Changing a minibinder against an Actinomycetes VOC family protein

The target is a VOC family protein from Actinomycetes.

Target sequence: MTLHDSKAFSGFAVKDLAAAKEFYGGLLGLRITDDGPLATLHLGGGRELLCYEQPTSTAASYTILNFPVADVDATVRELTDKGLRFERYAGMPQDEYGVMHDNGPTIAWFTDPSGNVLSIIATD

Starting binder sequence: SKINYFNVLVGMTRKDFLDFMKYLKKQLKENGEKIPEKLLKQIEDAWFYKGKEALFELLASASPMHFYIFFKLLKKFVLENKEVFKELLKQQ

Modelled complex:
Amino acid sequence: MTLHDSKAFSGFAVKDLAAAKEFYGGLLGLRITDDGPLATLHLGGGRELLCYEQPTSTAASYTILNFPVADVDATVRELTDKGLRFERYAGMPQDEYGVMHDNGPTIAWFTDPSGNVLSIIATD
Amino acid sequence: SKINYFNVLVGMTRKDFLDFMKYLKKQLKENGEKIPEKLLKQIEDAWFYKGKEALFELLASASPMHFYIFFKLLKKFVLENKEVFKELLKQQ
Repeated sequence: MTLHDSKAFSGFAVKDLAAAKEFYGGLLGLRITDDGPLATLHLGGGRELLCYEQPTSTAASYTILNFPVADVDATVRELTDKGLRFERYAGMPQDEYGVMHDNGPTIAWFTDPSGNVLSIIATD
Repeated sequence: SKINYFNVLVGMTRKDFLDFMKYLKKQLKENGEKIPEKLLKQIEDAWFYKGKEALFELLASASPMHFYIFFKLLKKFVLENKEVFKELLKQQ
């Protein structure tokens, strides 16, 4: 039996599942299936990501979920209007909304309530 | 006016990419900046063997600071070698 046919699944930890469901479902607008101790985030392209509660988990320093969009500035403004705060990093040339231009792909980073790092990134 | 240096990166010749990676490693050391050696190797492997989409996903999934440092140094390298990259820069 080989693993390449396995119906593998992936997921990430949050410290408070209720707060995570409000963040991902409410603020970000993702469709969520609530399955008791787990939540499933439904991503574009039919992809799924498990979200599970681990109160003692430590967020990684890398970006765990990237949202490619056609217009980063418009998306960042919409999310800011809904109350999302984008991260600012010392020395990084970010505009007043936290967007970095004229470097690589246009990008802005934010965190969920557990400190997991996410991005809004230009598709082209 | 706004340039996405990822498009310059994927358009480089193999020689120019290797020159950039040597430049990058030297600059990291001289500036006291850090990008893990394993990530640098993964970037090289993606550029040579995995394609544009894998390279994009790899860089996007780095920490914000590693993403920024990588592209900052890429931009510096390209601008210091404008003659080499003038056609790629025009395509922006």

All structures and binding outcomes here are predictions from modeled target–binder complexes, not measurements.

What happens with P64L+M65Q, in the binder's fifth helix?

Result: Predicted binding is weaker. Pro64 sits against target Tyr89, Trp109 and Val117, whereas leucine trades Val117 for Met92. Position 65 stays peripheral. Backbone hydrogen bonds to target Thr63 disappear, as does binder Tyr68's bond to target Gly91. The compact proline may seat this region better, though the changes are not separated.

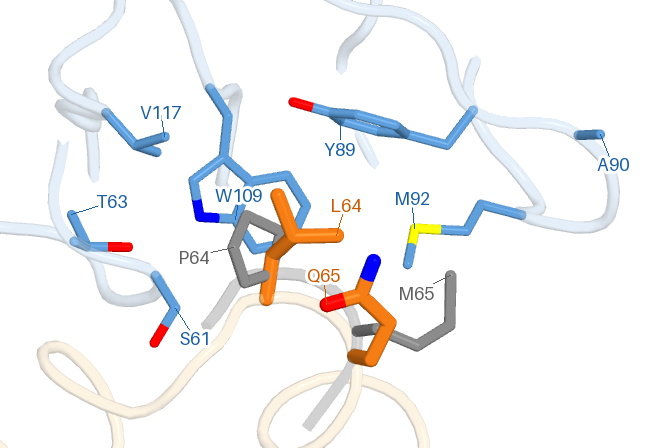
P64L+M65Q near target Tyr89, Met92, Trp109 and Val117, with old side chains gray, new ones orange and target residues blue. Here and below, any dashes link polar atoms that lie close in one sampled model; the text counts only contacts that most of the models share.

How does F56K, in the fourth helix, fare?

Result: Predicted binding is essentially unchanged, and the change is not kept. Like phenylalanine, lysine lies against target Pro105 and Ile121, and it adds hydrogen bonds to the backbone of Ala122 and Thr123. Losses elsewhere, including binder Lys2's bond to target His101, may offset these.

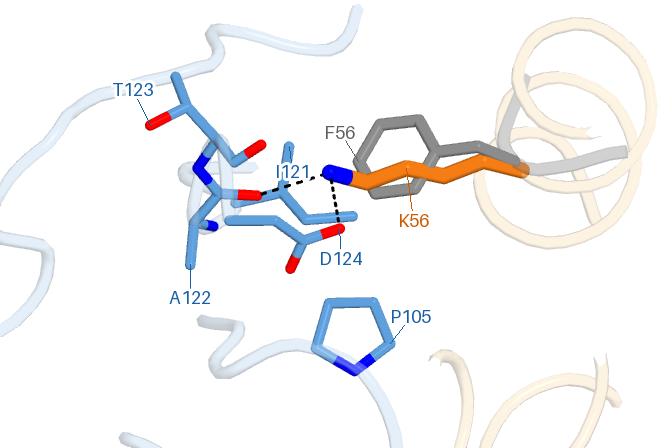
F56K beside target Pro105, Ile121, Ala122 and Thr123.

What about K2P+K75N, in the opening loop and fifth helix?

Result: The variant underperforms in silico. Asn75 preserves lysine's hydrogen bond to the target's Asp102 backbone, but Pro2 loses target His101 and only grazes Asp102. Binder residues 3 to 5 also shed contacts, suggesting that proline disturbs the opening segment.

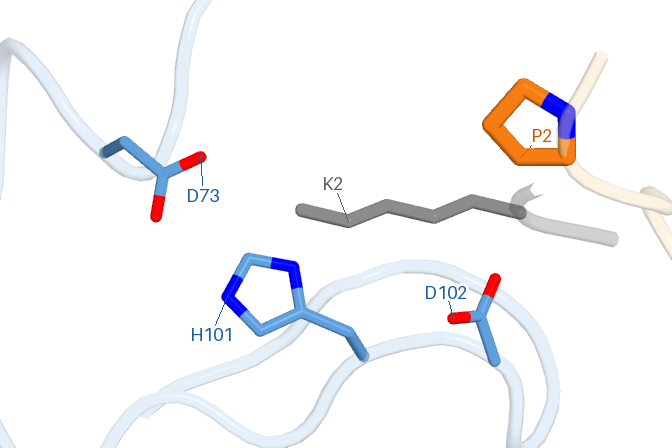
K2P near target His101 and Asp102.

How does K2R+P64W compare with the parent sequence?

Result: It is predicted to bind worse. Arg2 keeps lysine's contacts and adds a salt bridge to target Asp73. Trp64, like leucine earlier, exchanges target Val117 for Met92, and binder Tyr68 again loses its hydrogen bond. The repetition suggests that larger residues fit poorly at 64.

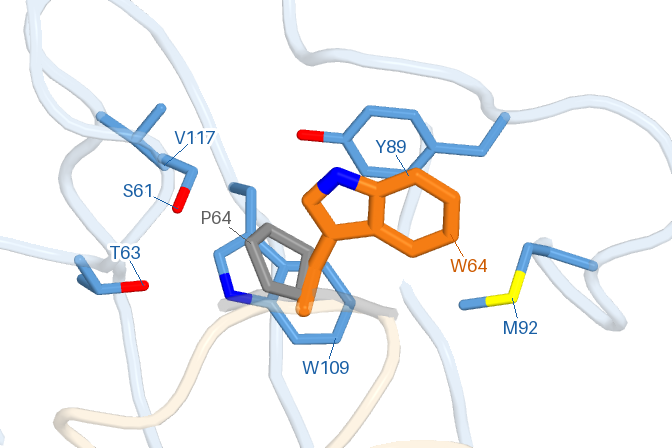
P64W near target Tyr89, Met92, Trp109 and Val117.

What follows from A60S+F71I, in the fourth and fifth helices?

Result: Predicted binding is sharply reduced. Position 60 meets the target only lightly with either residue. Phe71 lies across the target's Asn103, Gly104 and Pro105, while isoleucine reaches only Asn103, and binder Lys2 and Ile3 lose contacts with target Asp102. Losing the flat ring is the likelier cause.

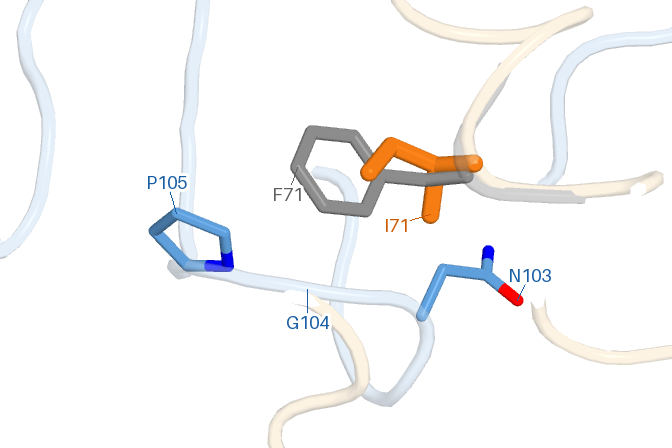
F71I beside target Asn103, Gly104 and Pro105.

What does K2Y do on its own?

Result: It outperforms the parent sequence in silico and is carried forward. Tyrosine rests against target His101 and Asp102, as lysine did, but without the hydrogen bond to His101. A broad, fairly rigid ring may cover this loop better than a flexible chain.

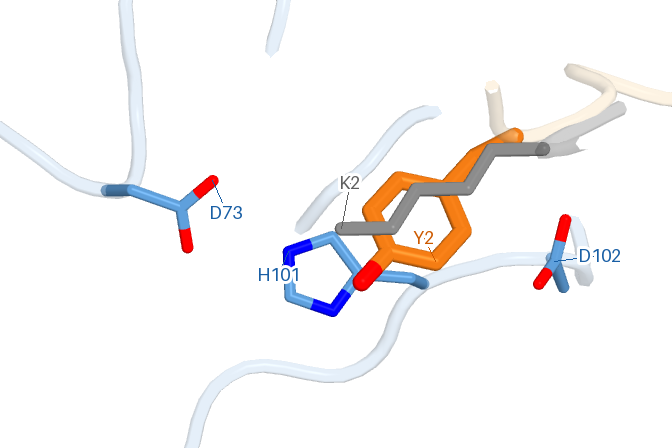
K2Y beside target His101 and Asp102.

How does the charge reversal K41E, in the third helix, turn out?

Result: Predicted binding stays about level, so Lys41 remains. Neither side chain makes lasting contact with the target, which fits the indifference to charge.

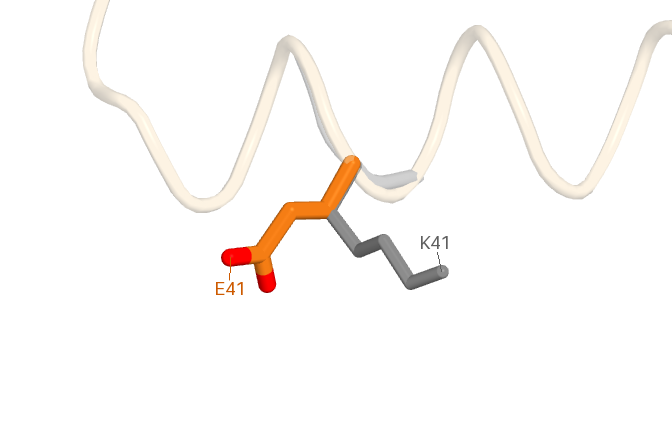
K41E, with no target residue close enough to draw.

What comes of F6L+L40I, in the first and third helices?

Result: Predicted binding is improved, and both changes join the parent sequence. Leu6 takes over phenylalanine's contact with target Pro105, and position 40 stays off the interface. Binder Asn4 gains target Gly104, while binder Phe67 loses target Ile121. The opening segment may settle more closely, but neither change can be credited alone.

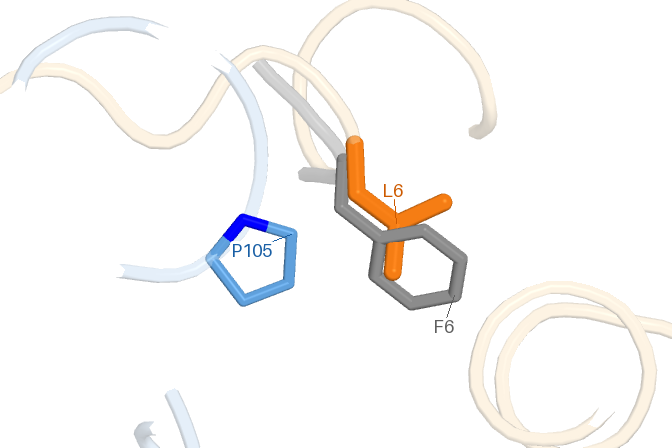
F6L beside target Pro105.

What is the effect of F56L+K72R?

Result: The variant is predicted to bind about as well and is set aside. Leu56 still meets target Pro105 and Ile121, and Arg72, in the fifth helix, brushes target Asn103 as lysine did. Together with F56K, this suggests that position 56 needs no aromatic ring.

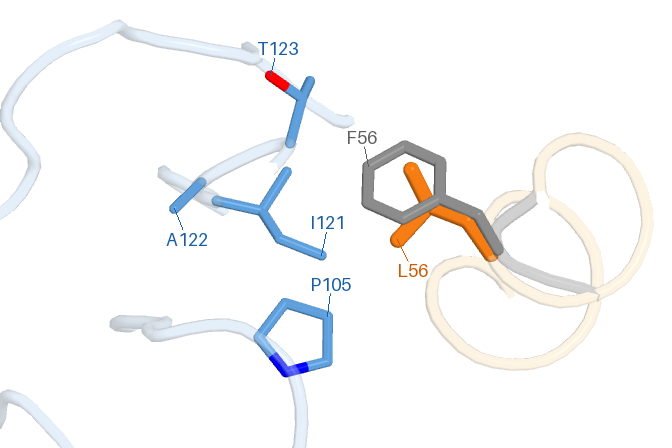
F56L beside target Pro105 and Ile121.

How does Y68F+F71D, in the fifth helix, perform?

Result: Predicted binding is much weaker. Phe68 keeps tyrosine's contacts with target Met92, Pro93 and Met100 but lacks the hydroxyl that bonds to the Gly91 backbone. Asp71 loses target Pro105 and puts a charge where a nonpolar ring lay, which is probably costly, although both changes may contribute.

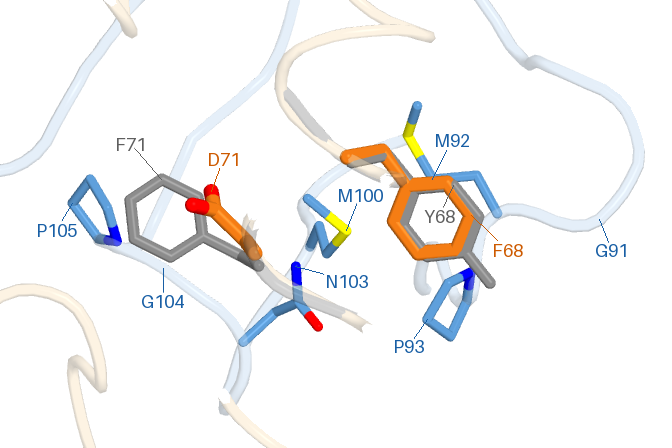
Y68F+F71D near target Gly91, Met92, Pro93, Met100 and Asn103 to Pro105.

What happens when I3A is paired with F71I?

Result: The pair is predicted to impair binding severely. Ala3, in the opening loop, lacks Ile3's backbone hydrogen bond to target Asp102, and binder Tyr2 comes away from target His101 and Asp102. Ile71 again touches only target Asn103. Since both F71I variants fall so far, suspicion rests mainly on that change.

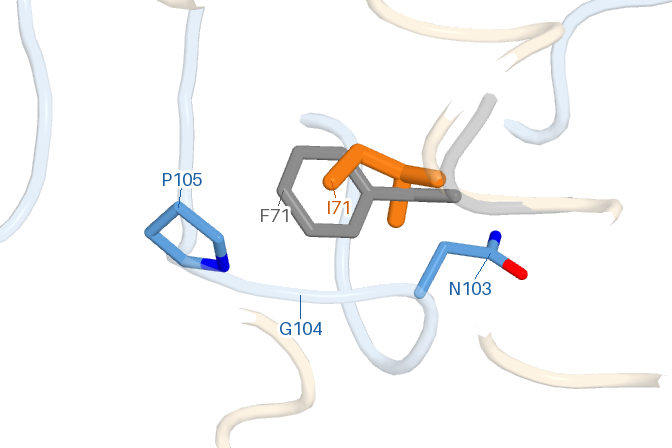
F71I near target Asn103, Gly104 and Pro105.

Where does S63R+K72A leave the design?

Result: Predicted binding hardly moves, and the parent sequence stands. In the loop before the fifth helix, Arg63 turns serine's glancing contact into a hydrogen bond to target Ser61 and packing against Ser61 and Tyr62. Ala72 remains marginal beside target Asn103. The added contacts bring no evident benefit, perhaps because arginine is costly to immobilize.

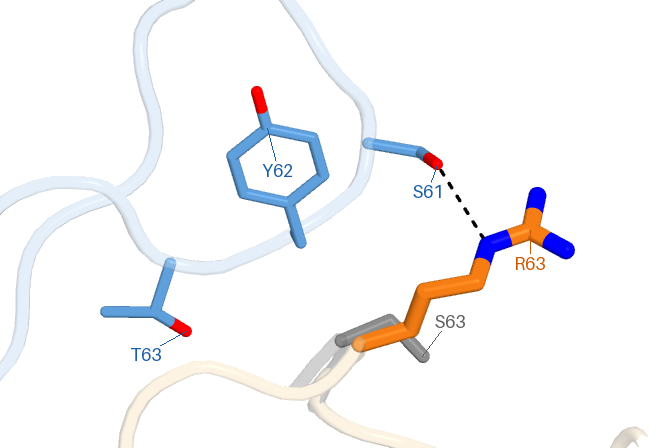
S63R beside target Ser61, Tyr62 and Thr63.

What does M65W do?

Result: It matches the parent sequence in silico and is not adopted. Tryptophan presses against target Tyr89 and Met92, which methionine only skims, but binder Tyr68 loses its bond to target Gly91. The effects may cancel; losing that bond evidently need not lower predicted binding.

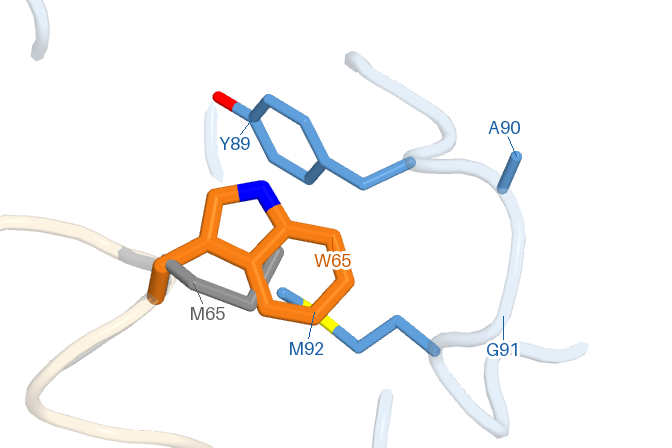
M65W beside target Tyr89, Ala90, Gly91 and Met92.

How does L6Y+F67Y fare?

Result: Predicted binding is reduced. Tyr6 still touches target Pro105, but binder Asn4 loses target Gly104. Phe67, in the fifth helix, occupies a hydrophobic patch of target Met100, Pro105, Ile107 and Trp109. Tyrosine reaches Ile121 and replaces the Pro105 packing with a hydrogen bond to its backbone. Either a hydroxyl in this patch or renewed bulk at 6 could be responsible.

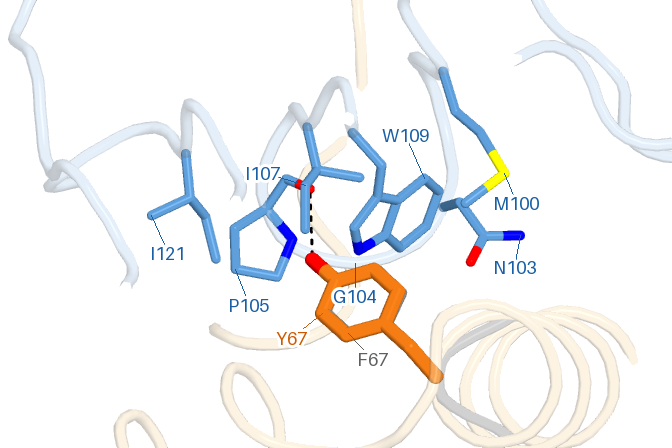
F67Y among target Met100, Pro105, Ile107, Trp109 and Ile121.

What is the outcome of N4S+Y68F?

Result: This variant is predicted to bind worse. In the opening loop, Ser4 gives up asparagine's hydrogen bond to target Asp124 and forms a backbone bond with Gly104. Phe68 gains target Asn103 but loses the bond to Gly91, while binder Tyr5 loses its hold on Asn103. The rearranged opening segment may matter as much as the missing hydroxyl.

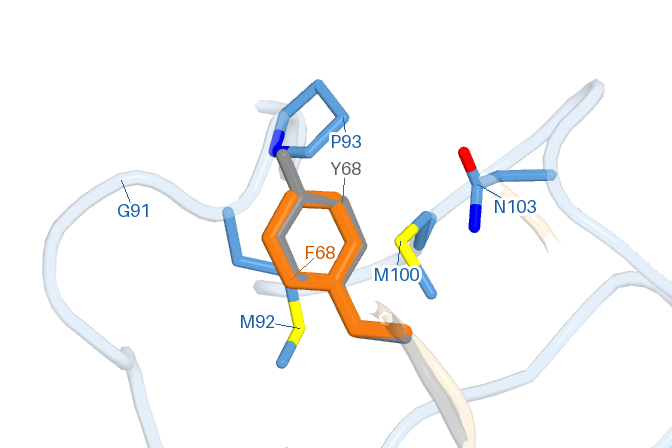
Y68F near target Gly91, Met92, Pro93, Met100 and Asn103.

What happens with F71M alone?

Result: Predicted binding falls steeply. Methionine reaches the same target residues as phenylalanine, Asn103 to Pro105, yet binder Tyr5 loses its contacts with target Asp102 and Asn103, including a backbone hydrogen bond. This single change shows that position 71 matters in its own right. The ring probably holds the target loop against the binder's opening segment in a way the other side chains cannot.

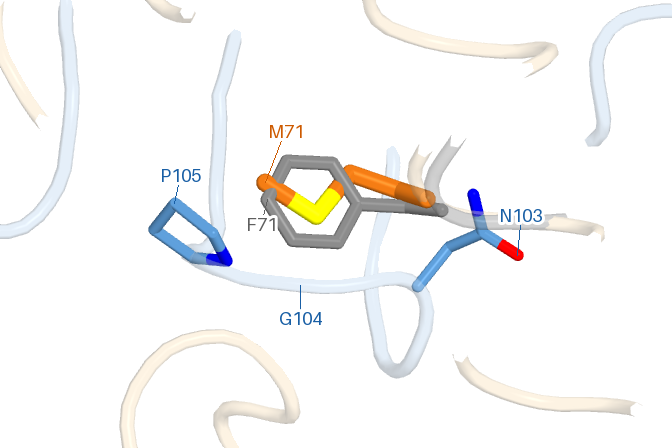
F71M beside target Asn103, Gly104 and Pro105.

How does N4V+F67L turn out?

Result: It underperforms badly in silico. Val4 loses asparagine's contacts with target Gly104, Pro105 and Asp124, and Leu67 retains only Trp109 of the target's hydrophobic patch. Binder Tyr2, Ile3 and Tyr5 lose contacts too. Leucine appears too small to span the patch, though Val4 may share the blame.

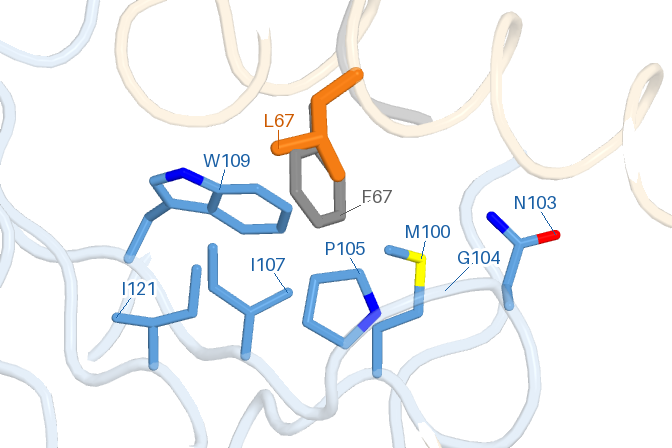
F67L near target Met100, Pro105, Ile107 and Trp109.

What does K50E+L74V, in the third and fifth helices, bring?

Result: Predicted binding is stronger, and both changes are kept. Neither position has a steady target contact before or after. Binder Phe67 gains target Gly104, and binder Tyr68 gains a backbone hydrogen bond to target Asn103. A shift within the binder is possible, but the contacts do not establish the cause.

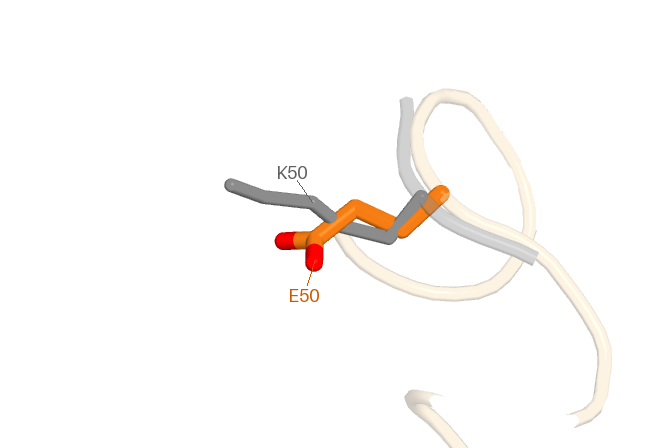
K50E, with no target residue near enough to show.

The best design overall carries K2Y+F6L+L40I+K50E+L74V and is predicted to bind far better than the starting binder, with a confidently modeled interface.

Final binder sequence: SYINYLNVLVGMTRKDFLDFMKYLKKQLKENGEKIPEKLIKQIEDAWFYEGKEALFELLASASPMHFYIFFKLVKKFVLENKEVFKELLKQQ

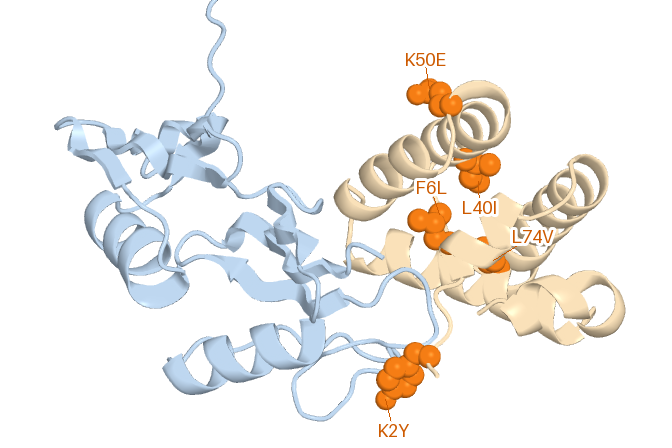
The whole final complex, with the target pale blue, the binder pale orange and side chains that differ from the start as orange spheres.

The predictions favor a binder that holds the target's Met100 to Pro105 loop from both its opening segment and its fifth helix. The clearest preference is for phenylalanine at binder position 71, across target Asn103 to Pro105. Phe67 on the hydrophobic patch and compact Pro64 against target Tyr89, Trp109 and Val117 also look best retained, as does Tyr68 beside target Gly91 to Pro93, although these were only changed in combinations.

In the binder's opening segment, the models favor an aromatic Tyr2 on target His101 and Asp102, backbone hydrogen bonds from Ile3 and Tyr5, a polar Asn4 reaching target Asp124, and Leu6 on target Pro105. Binder positions 41, 56, 63, 65 and 72 tolerate the changes tried, and extra contacts there bring no predicted gain. The predictions argue against nonaromatic residues at 71, bulk at 64, leucine or tyrosine at 67, and changes that pull the opening segment off the target loop.